Our target was a transcriptional regulator from Flavobacteriales, or possibly one domain of it. The site lay along its C-terminal helices, a mix of hydrophobic, polar and charged side chains.

Target sequence: MGFGERLKELRETKGISKTDLANKISLHYSQIGRYERNEANPSADMLKKLANELDVTTDYLMNGTTNDLADELINDKTLINQFKKIAQLSDENKKVVVSLIDAFIFKQETKQRLSI

We began with this helical, 84-residue minibinder: SRAAQRRRGLRAIRELARETGLSPAEIVSGFIEFALRFLENPGRSLEEILAEMRRTKFGRFAELYEELRENYDFLREAYARLRQ

The two are predicted to dock like this:
């Protein structure tokens, strides 16, 4: 999957139109279309703006994903920043956050079993 | 095994993502944000935390009321137990 296809997929997953994305970064919507068709390459400044609006790192946007969930999670800027906040918590508060994540996983597993 | 349990958890995240239209990253980050906001003031109600989150980029995630109510109850118990 190339840059243009990745840009389109990210934008559509966020529910953002080409026009909306273009307006948020002060760009003409036709230029978004050209990026998505690989007919133009954004400048480094424009790449940063696109990555910020799509809530991913510039490295992810440029170099792509393996479509692996783990790769998607480690390239998410919001999640990266949240892990930095977790690292700053007291040991007791870290355990609370970990317990919530474990409970979420257990809850989803239980729902799947009962749905059978 | 723990590896198999982690794989089931990742599948559950993807399944919830398909059901809600949120990305797996939005779901994981939403639960983490919820926990972080709870820890800022554990005395706040679920409704107060969700009202805050609705004013942020987590607004779509904050609409998962049933999921968050159950997790809120679990989080309160875990917080109380670990503080003893």
């Amino acid at each position: 999957m190339g840059f243009g296809e990745r840009l389109k997929e990210l934008r559509e997953t966020k529910g953002i139109s080409k026009t909306d994305l273009a307006n948020k970064i002060s760009l003409h919507y036709s230029q978004i279309g050209r990026y998505e068709r690989n007919e133009a390459n954004p400048s480094a400044d424009m790449l940063k703006k696109l990555a910020n609006e799509l809530d991913v790192t510039t490295d992810y946007l440029m170099n792509g994903t393996t479509n692996d969930l783990a790769d998607e999670l480690i390239n998410d800027k919001t999640l990266i920043n949240q892990f930095k906040k977790i690292a700053q918590l007291s040991d007791e508060n870290k355990k609370v956050v970990v317990s919530l994540i474990d409970a979420f996983i257990f809850k989803q597993e239980t729902k799947q079993r009962l749905s059978i | 095994s723990r590896a198999a349990q982690r794989r089931r958890g990742l599948r559950a995240i993807r399944e919830l993502a398909r059901e809600t239209g949120l990305s797996p990253a939005e779901i994981v980050s939403g639960f983490i944000e919820f926990a972080l906001r709870f820890l800022e003031n554990p005395g706040r109600s679920l409704e107060e935390i969700l009202a805050e989150m609705r004013r942020t980029k987590f607004g779509r995630f904050a609409e998962l009321y049933e999921e968050l109510r159950e997790n809120y109850d679990f989080l309160r118990e875990a917080y109380a137990r670990l503080r003893q």

Nothing here was measured; all structures and binding effects were computed predictions. A script chose the edits, applying each set to the best design so far, which I'll call the incumbent.

## Design 1

First came E33N+L39D, on the binder's second helix. Glu33 hydrogen-bonded to target Gln82, and Leu39 rested against target Asn93 and Val96. The pair was expected to hurt badly. No reliable pose emerged, so I can only suggest that a charge beside valine was costly.

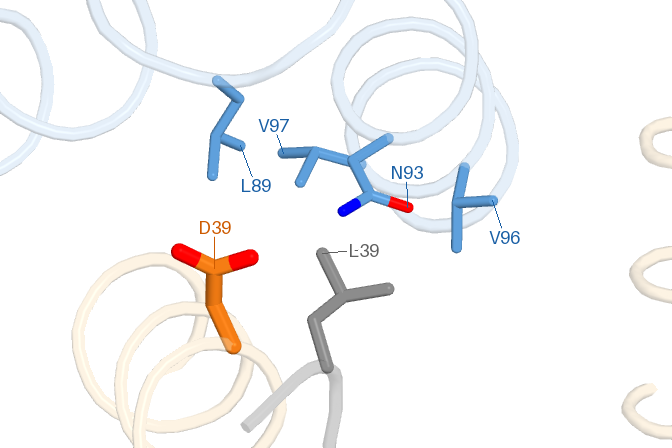
L39D, overlaid on the earlier pose near target Asn93 and Val96, with the old side chain gray, the new one orange and target residues blue. In every panel, a dashed line is a polar contact in that particular model; the description keeps to bonds found in a majority of the models.

## Design 2

In L16A+A25I, binder Leu16 had touched target Phe104, while Ala25 had grazed target Glu72, Leu73 and Asp76. The predicted effect was positive, making this the incumbent. Ala16 still met the target's Phe104, Ile25 settled against its Leu73 and Asp76, and binder Glu19 gained a salt bridge to target Lys111. Isoleucine plausibly filled spare room, though either edit could have contributed.

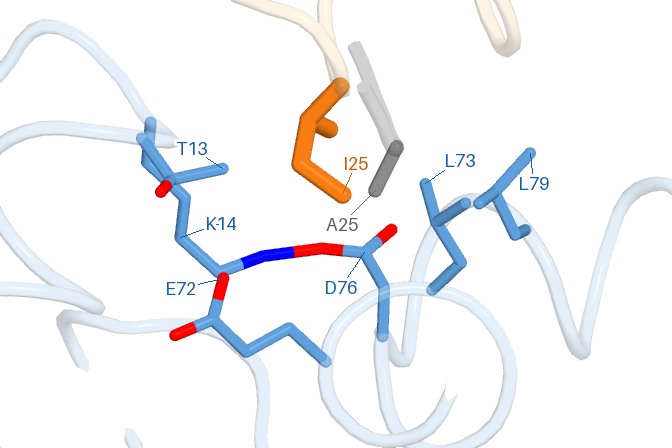
A25I beside target Leu73 and Asp76.

## Design 3

Next was Y65K+F74T. The binder's loop residue Tyr65 skimmed target Phe104 and Gln108; Phe74, on its fifth helix, covered target Ser99, Leu100 and Ala103. Predicted affinity was about unchanged, so the incumbent stayed. Lys65 found no lasting partner and Thr74 kept only target Ala103, but new contacts from binder Ala78 and Tyr79 to target Val96 may have compensated.

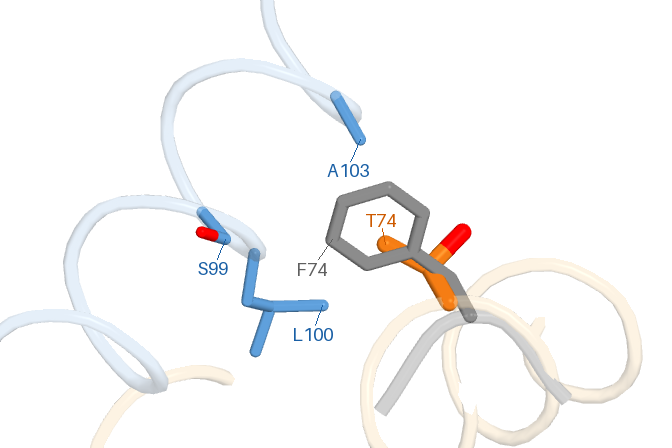
F74T beside target Ser99, Leu100 and Ala103.

## Design 4

L10I+F58Y changed first-helix Leu10, which met target Leu69 and Ala70, and loop residue Phe58, which met target Thr78. It was expected neither to help nor to hurt, and was dropped. Ile10 retained target Leu69, while Tyr58 traded its packing for a hydrogen bond to target Gln82, perhaps an even exchange.

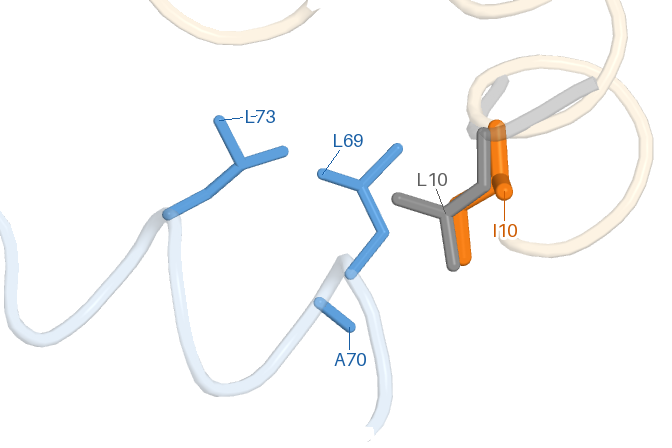
L10I near target Leu69 and Ala70.

## Design 5

Now consider R8E+A35S. Binder Arg8 formed a salt bridge with target Glu109, and Ala35 scarcely reached target Val97 and Leu100. This was expected to be a far weaker binder. Ser35 remained marginal, but Glu8 put a negative charge beside the target's glutamate, making repulsion the likely problem.

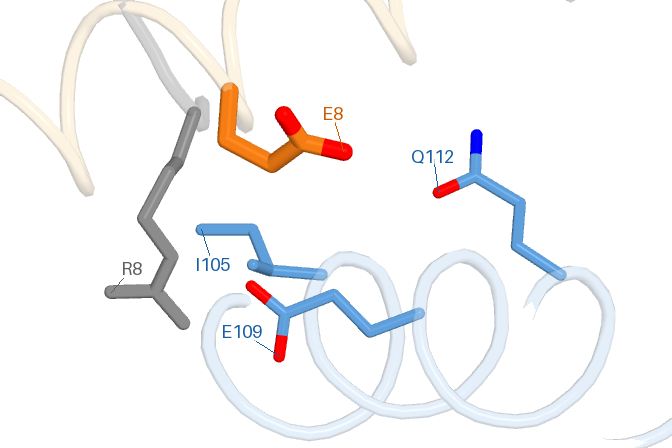
R8E near target Glu109.

## Design 6

I13D+E15K altered the first helix, where Ile13 brushed target Leu73 and Phe104, and Glu15 leaned on target Gln112. The predicted effect was strongly negative. Neither replacement held a contact, the pose shifted, and binder Arg8 lost its salt bridge. Aspartate may have been too polar for those hydrophobic neighbours.

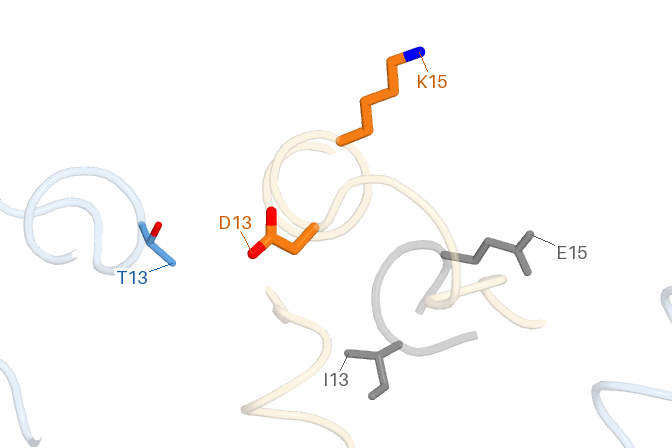
I13D+E15K with target Thr13, the old binder overlaid on the new pose.

## Design 7

With R8K+A12L we returned to Arg8, the partner of target Glu109, and added Ala12, nestled among target Phe104, Ile105 and Gln108. The edits were expected to reduce affinity. Lys8 kept the bridge but approached the target's like-charged Arg113. Leu12 met target Gln108 and Glu109, losing both hydrophobic partners, possibly because it was too bulky.

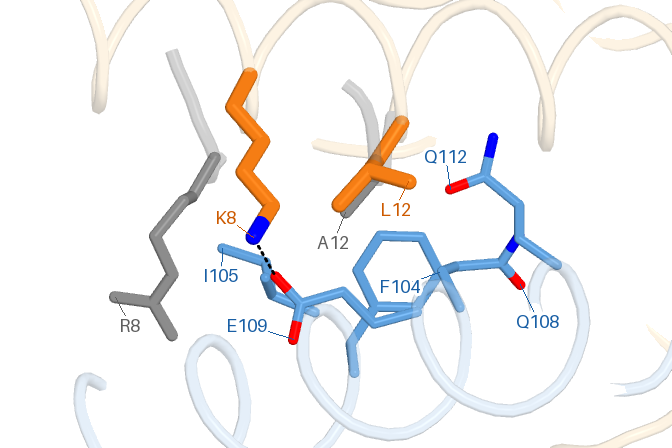
R8K+A12L near target Phe104, Ile105, Gln108 and Glu109.

## Design 8

E67P+E70Q replaced two binder acids. Loop residue Glu67 touched target Lys107 and formed a salt bridge with Lys111; fifth-helix Glu70 bridged to target Lys107. The change was expected to hurt. Neither new residue stayed in contact, presumably because neutral side chains offered the lysines little attraction.

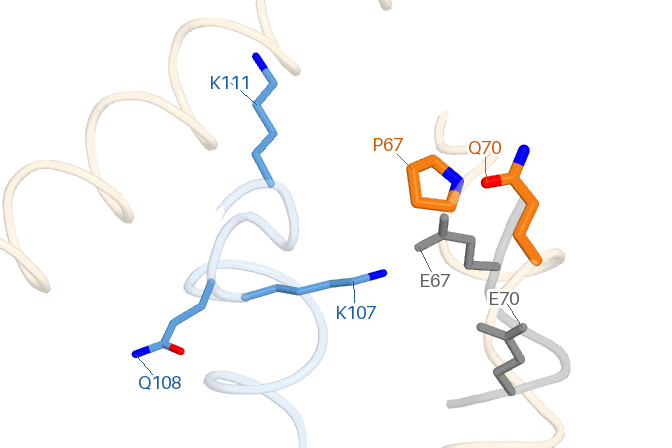
E67P+E70Q near target Lys107 and Lys111.

## Design 9

R8N+A12T put neutral, polar residues where Arg8 had paired with target Glu109 and Ala12 had met target Phe104, Ile105 and Gln108. The result was expected to be a weaker binder. Asn8 disengaged, and Thr12 only grazed target Phe104 and Lys107. Lost charge and added bulk could both have mattered.

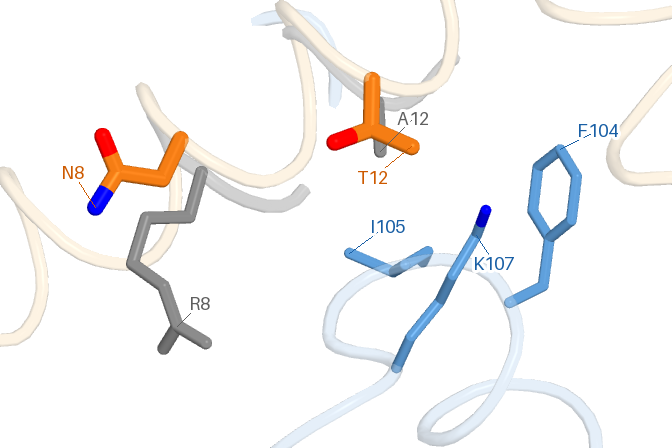
R8N+A12T near target Phe104, Ile105 and Lys107, the old binder overlaid on the new pose.

## Design 10

E67R+E70M revisited the glutamates paired with target Lys111 and Lys107. It was expected to reduce affinity sharply. Met70 still lay against target Lys107 but could form no salt bridge, and Arg67 had no stable partner. A positive charge probably suited this basic patch poorly.

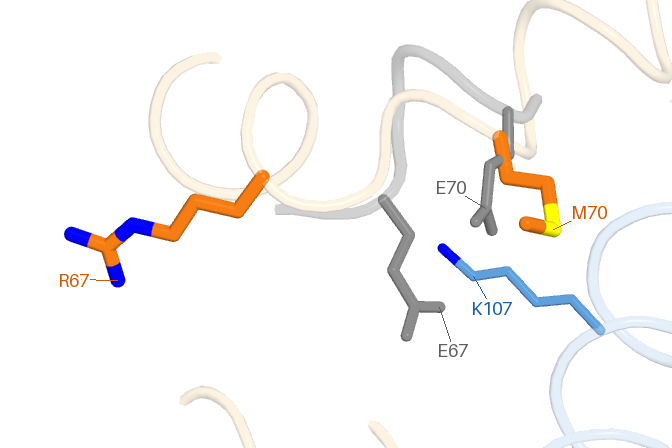
E67R+E70M near target Lys107, the old binder overlaid on the new pose.

## Design 11

A12L+E67V changed the alanine against target Phe104, Ile105 and Gln108, and the glutamate against target Lys107 and Lys111. Here the predicted effect was large and negative. Leu12 kept only target Gln108, and Val67 met target Phe104 instead of the lysines. The binder seemingly lost both a snug fit and a charge pair.

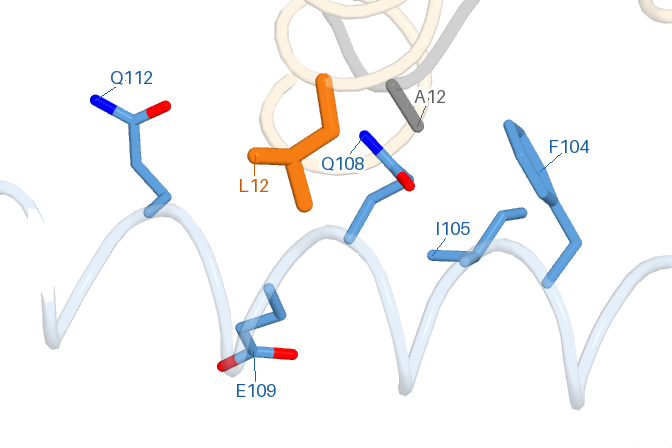
A12L beside target Phe104, Ile105 and Gln108.

## Design 12

Back on the second helix came I32Y+L36Y. Ile32 contacted target Gln82 and Ile86, and Leu36 contacted target Gln82 and Lys85. This design was expected to be a much weaker binder. It could not be placed with confidence, leaving no contacts to interpret; two tyrosines may simply have been too large.

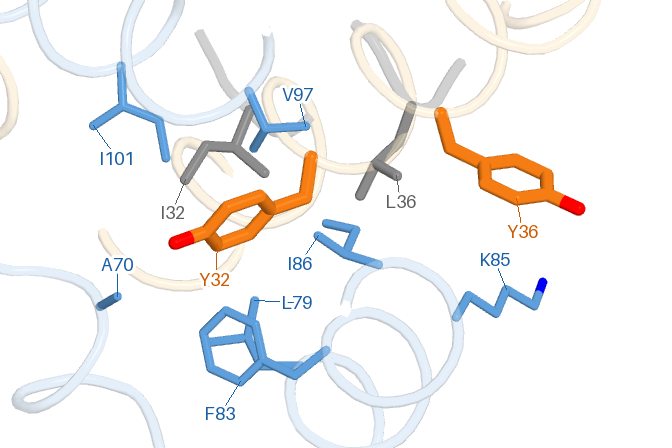
I32Y+L36Y with target Phe83, Lys85 and Ile86.

## Design 13

R2P+L82A edited both ends of the binder. Arg2 had no persistent contact, while Leu82 touched target Val96. The pair was expected to enhance affinity, and became part of the incumbent. Ala82 now met target Glu92, and binder Arg8 reached target Ile105. Proline may have suited the start of a helix, but the contacts gave no clear explanation.

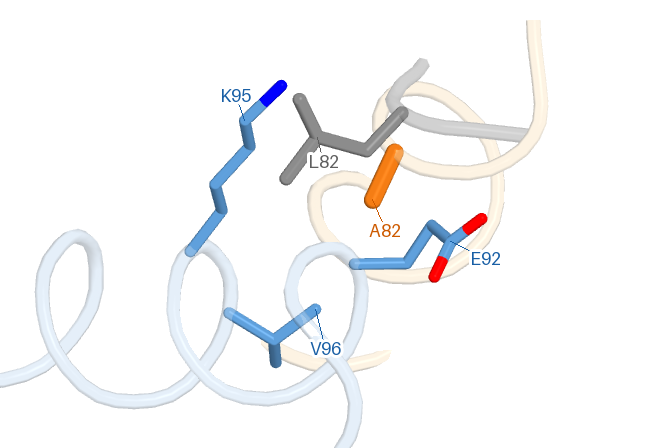
L82A near target Glu92, Lys95 and Val96.

## Design 14

I25F+A78F introduced aromatic rings where Ile25 had met target Leu73 and Asp76, and Ala78 had met target Val96. The predicted effect was negative. Phe25 spread across target Thr13, Asp76, Thr78 and Leu79 but left Leu73, while Phe78 added target Ser99. Wider reach apparently did not mean a better fit.

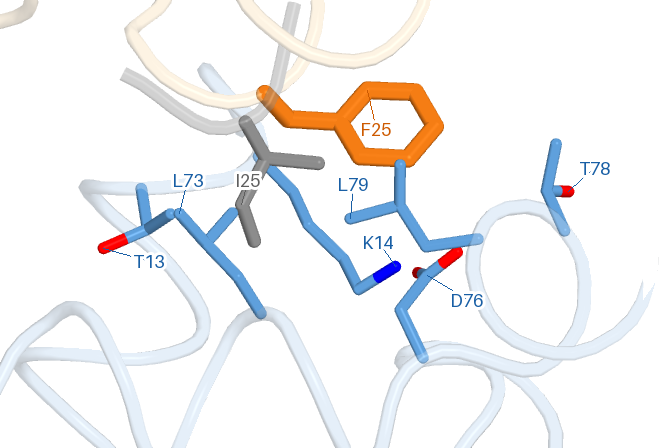
I25F near target Leu73, Asp76, Thr78 and Leu79.

## Design 15

Y65L+E67S changed the loop where Tyr65 brushed target Phe104 and Glu67 now bridged both target Lys107 and Lys111. It was expected to hurt considerably. Neither replacement maintained contact. Losing the acid was the likeliest cause, since every design lacking Glu67 fell behind, although it was never edited alone.

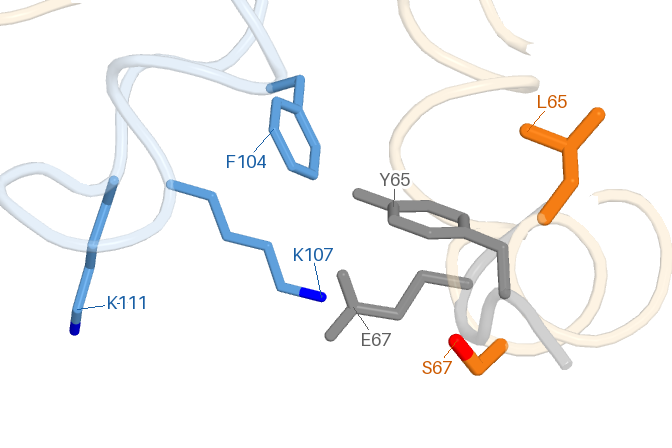
Y65L+E67S near target Phe104, Lys107 and Lys111.

## Design 16

F31L+F74T removed two binder rings: Phe31, against target Leu100 and Phe104, and Phe74, against target Ser99, Leu100 and Ala103. This was expected to help, and it became the incumbent. Thr74 made only glancing contact, while Leu31 kept target Phe104, joined there by binder Ile13, Ile27 and Tyr65. Leucine perhaps let these neighbours close in, though neither edit was tested alone.

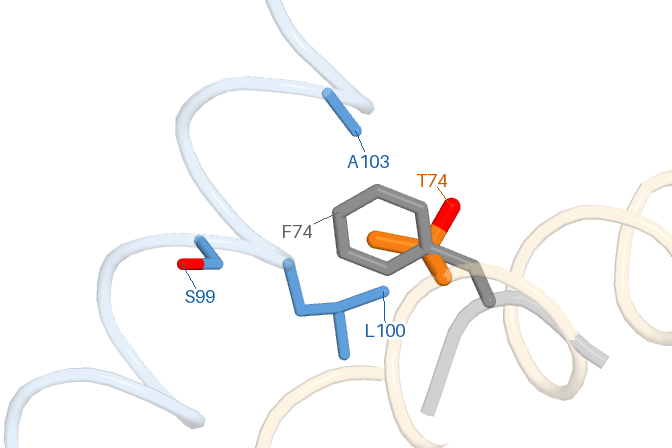
F74T with target Ser99, Leu100 and Ala103.

## Design 17

In L10I+L75S, binder Leu10 had touched target Leu69 and Ala70, and fifth-helix Leu75 had rested on target Leu100. The edits were expected to reduce affinity. Ile10 again kept only target Leu69, and Ser75 just skimmed target Val96 and Leu100. Since L10I had appeared in a neutral pair, I suspect the lost leucine packing at position 75.

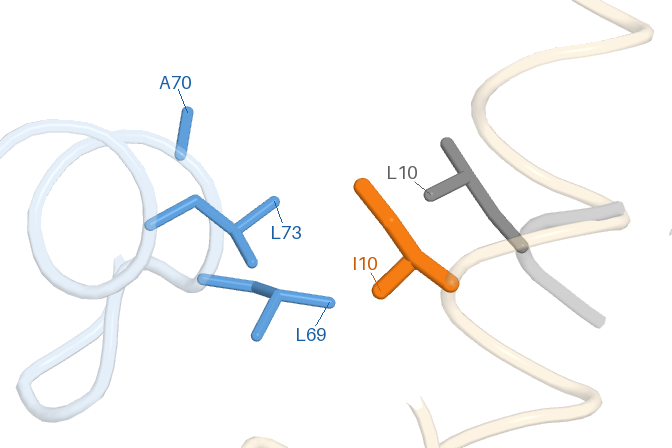
L10I with target Leu69, Ala70 and Leu73.

## What the predictions favored

The overall best was design 16, carrying R2P+L16A+A25I+F31L+F74T+L82A. It was expected to be a far stronger binder than the start.

Final sequence: SPAAQRRRGLRAIREAARETGLSPIEIVSGLIEFALRFLENPGRSLEEILAEMRRTKFGRFAELYEELRENYDTLREAYARARQ

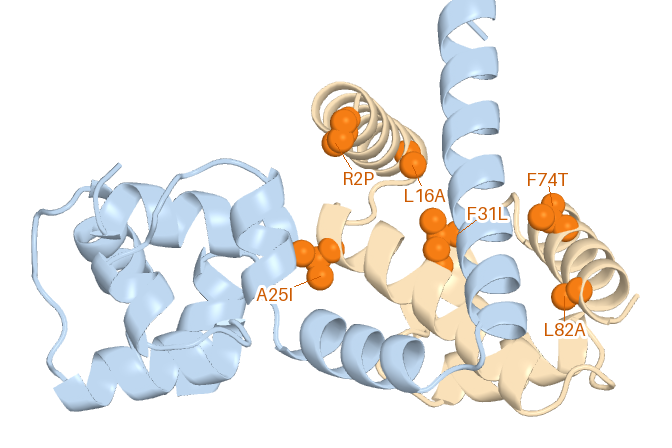
The final complex, with the target pale blue, the binder pale orange and side chains that differ from the start as orange spheres.

So what did this target want? The predictions favored a closely fitted hydrophobic centre. Small Ala12 and Ala16 and aliphatic Ile13, Ile27 and Leu31 on the binder surrounded target Phe104. Binder Ile25, Ile32, Leu36, Leu39 and Leu75 supplied medium-sized side chains against target Leu73, Ile86, Lys85, Val96 and Leu100, respectively.

Around that centre they favored complementary charges: binder Arg8 for target Glu109, and binder Glu19, Glu67 and Glu70 for target Lys107 and Lys111. Because edits came in pairs, these lessons remain inferences. Still, the predictions argued against neutralizing or reversing the charges at binder positions 8, 67 and 70, making 13, 39 or 75 polar, enlarging 12, or putting aromatic rings at 25, 32, 36 and 78.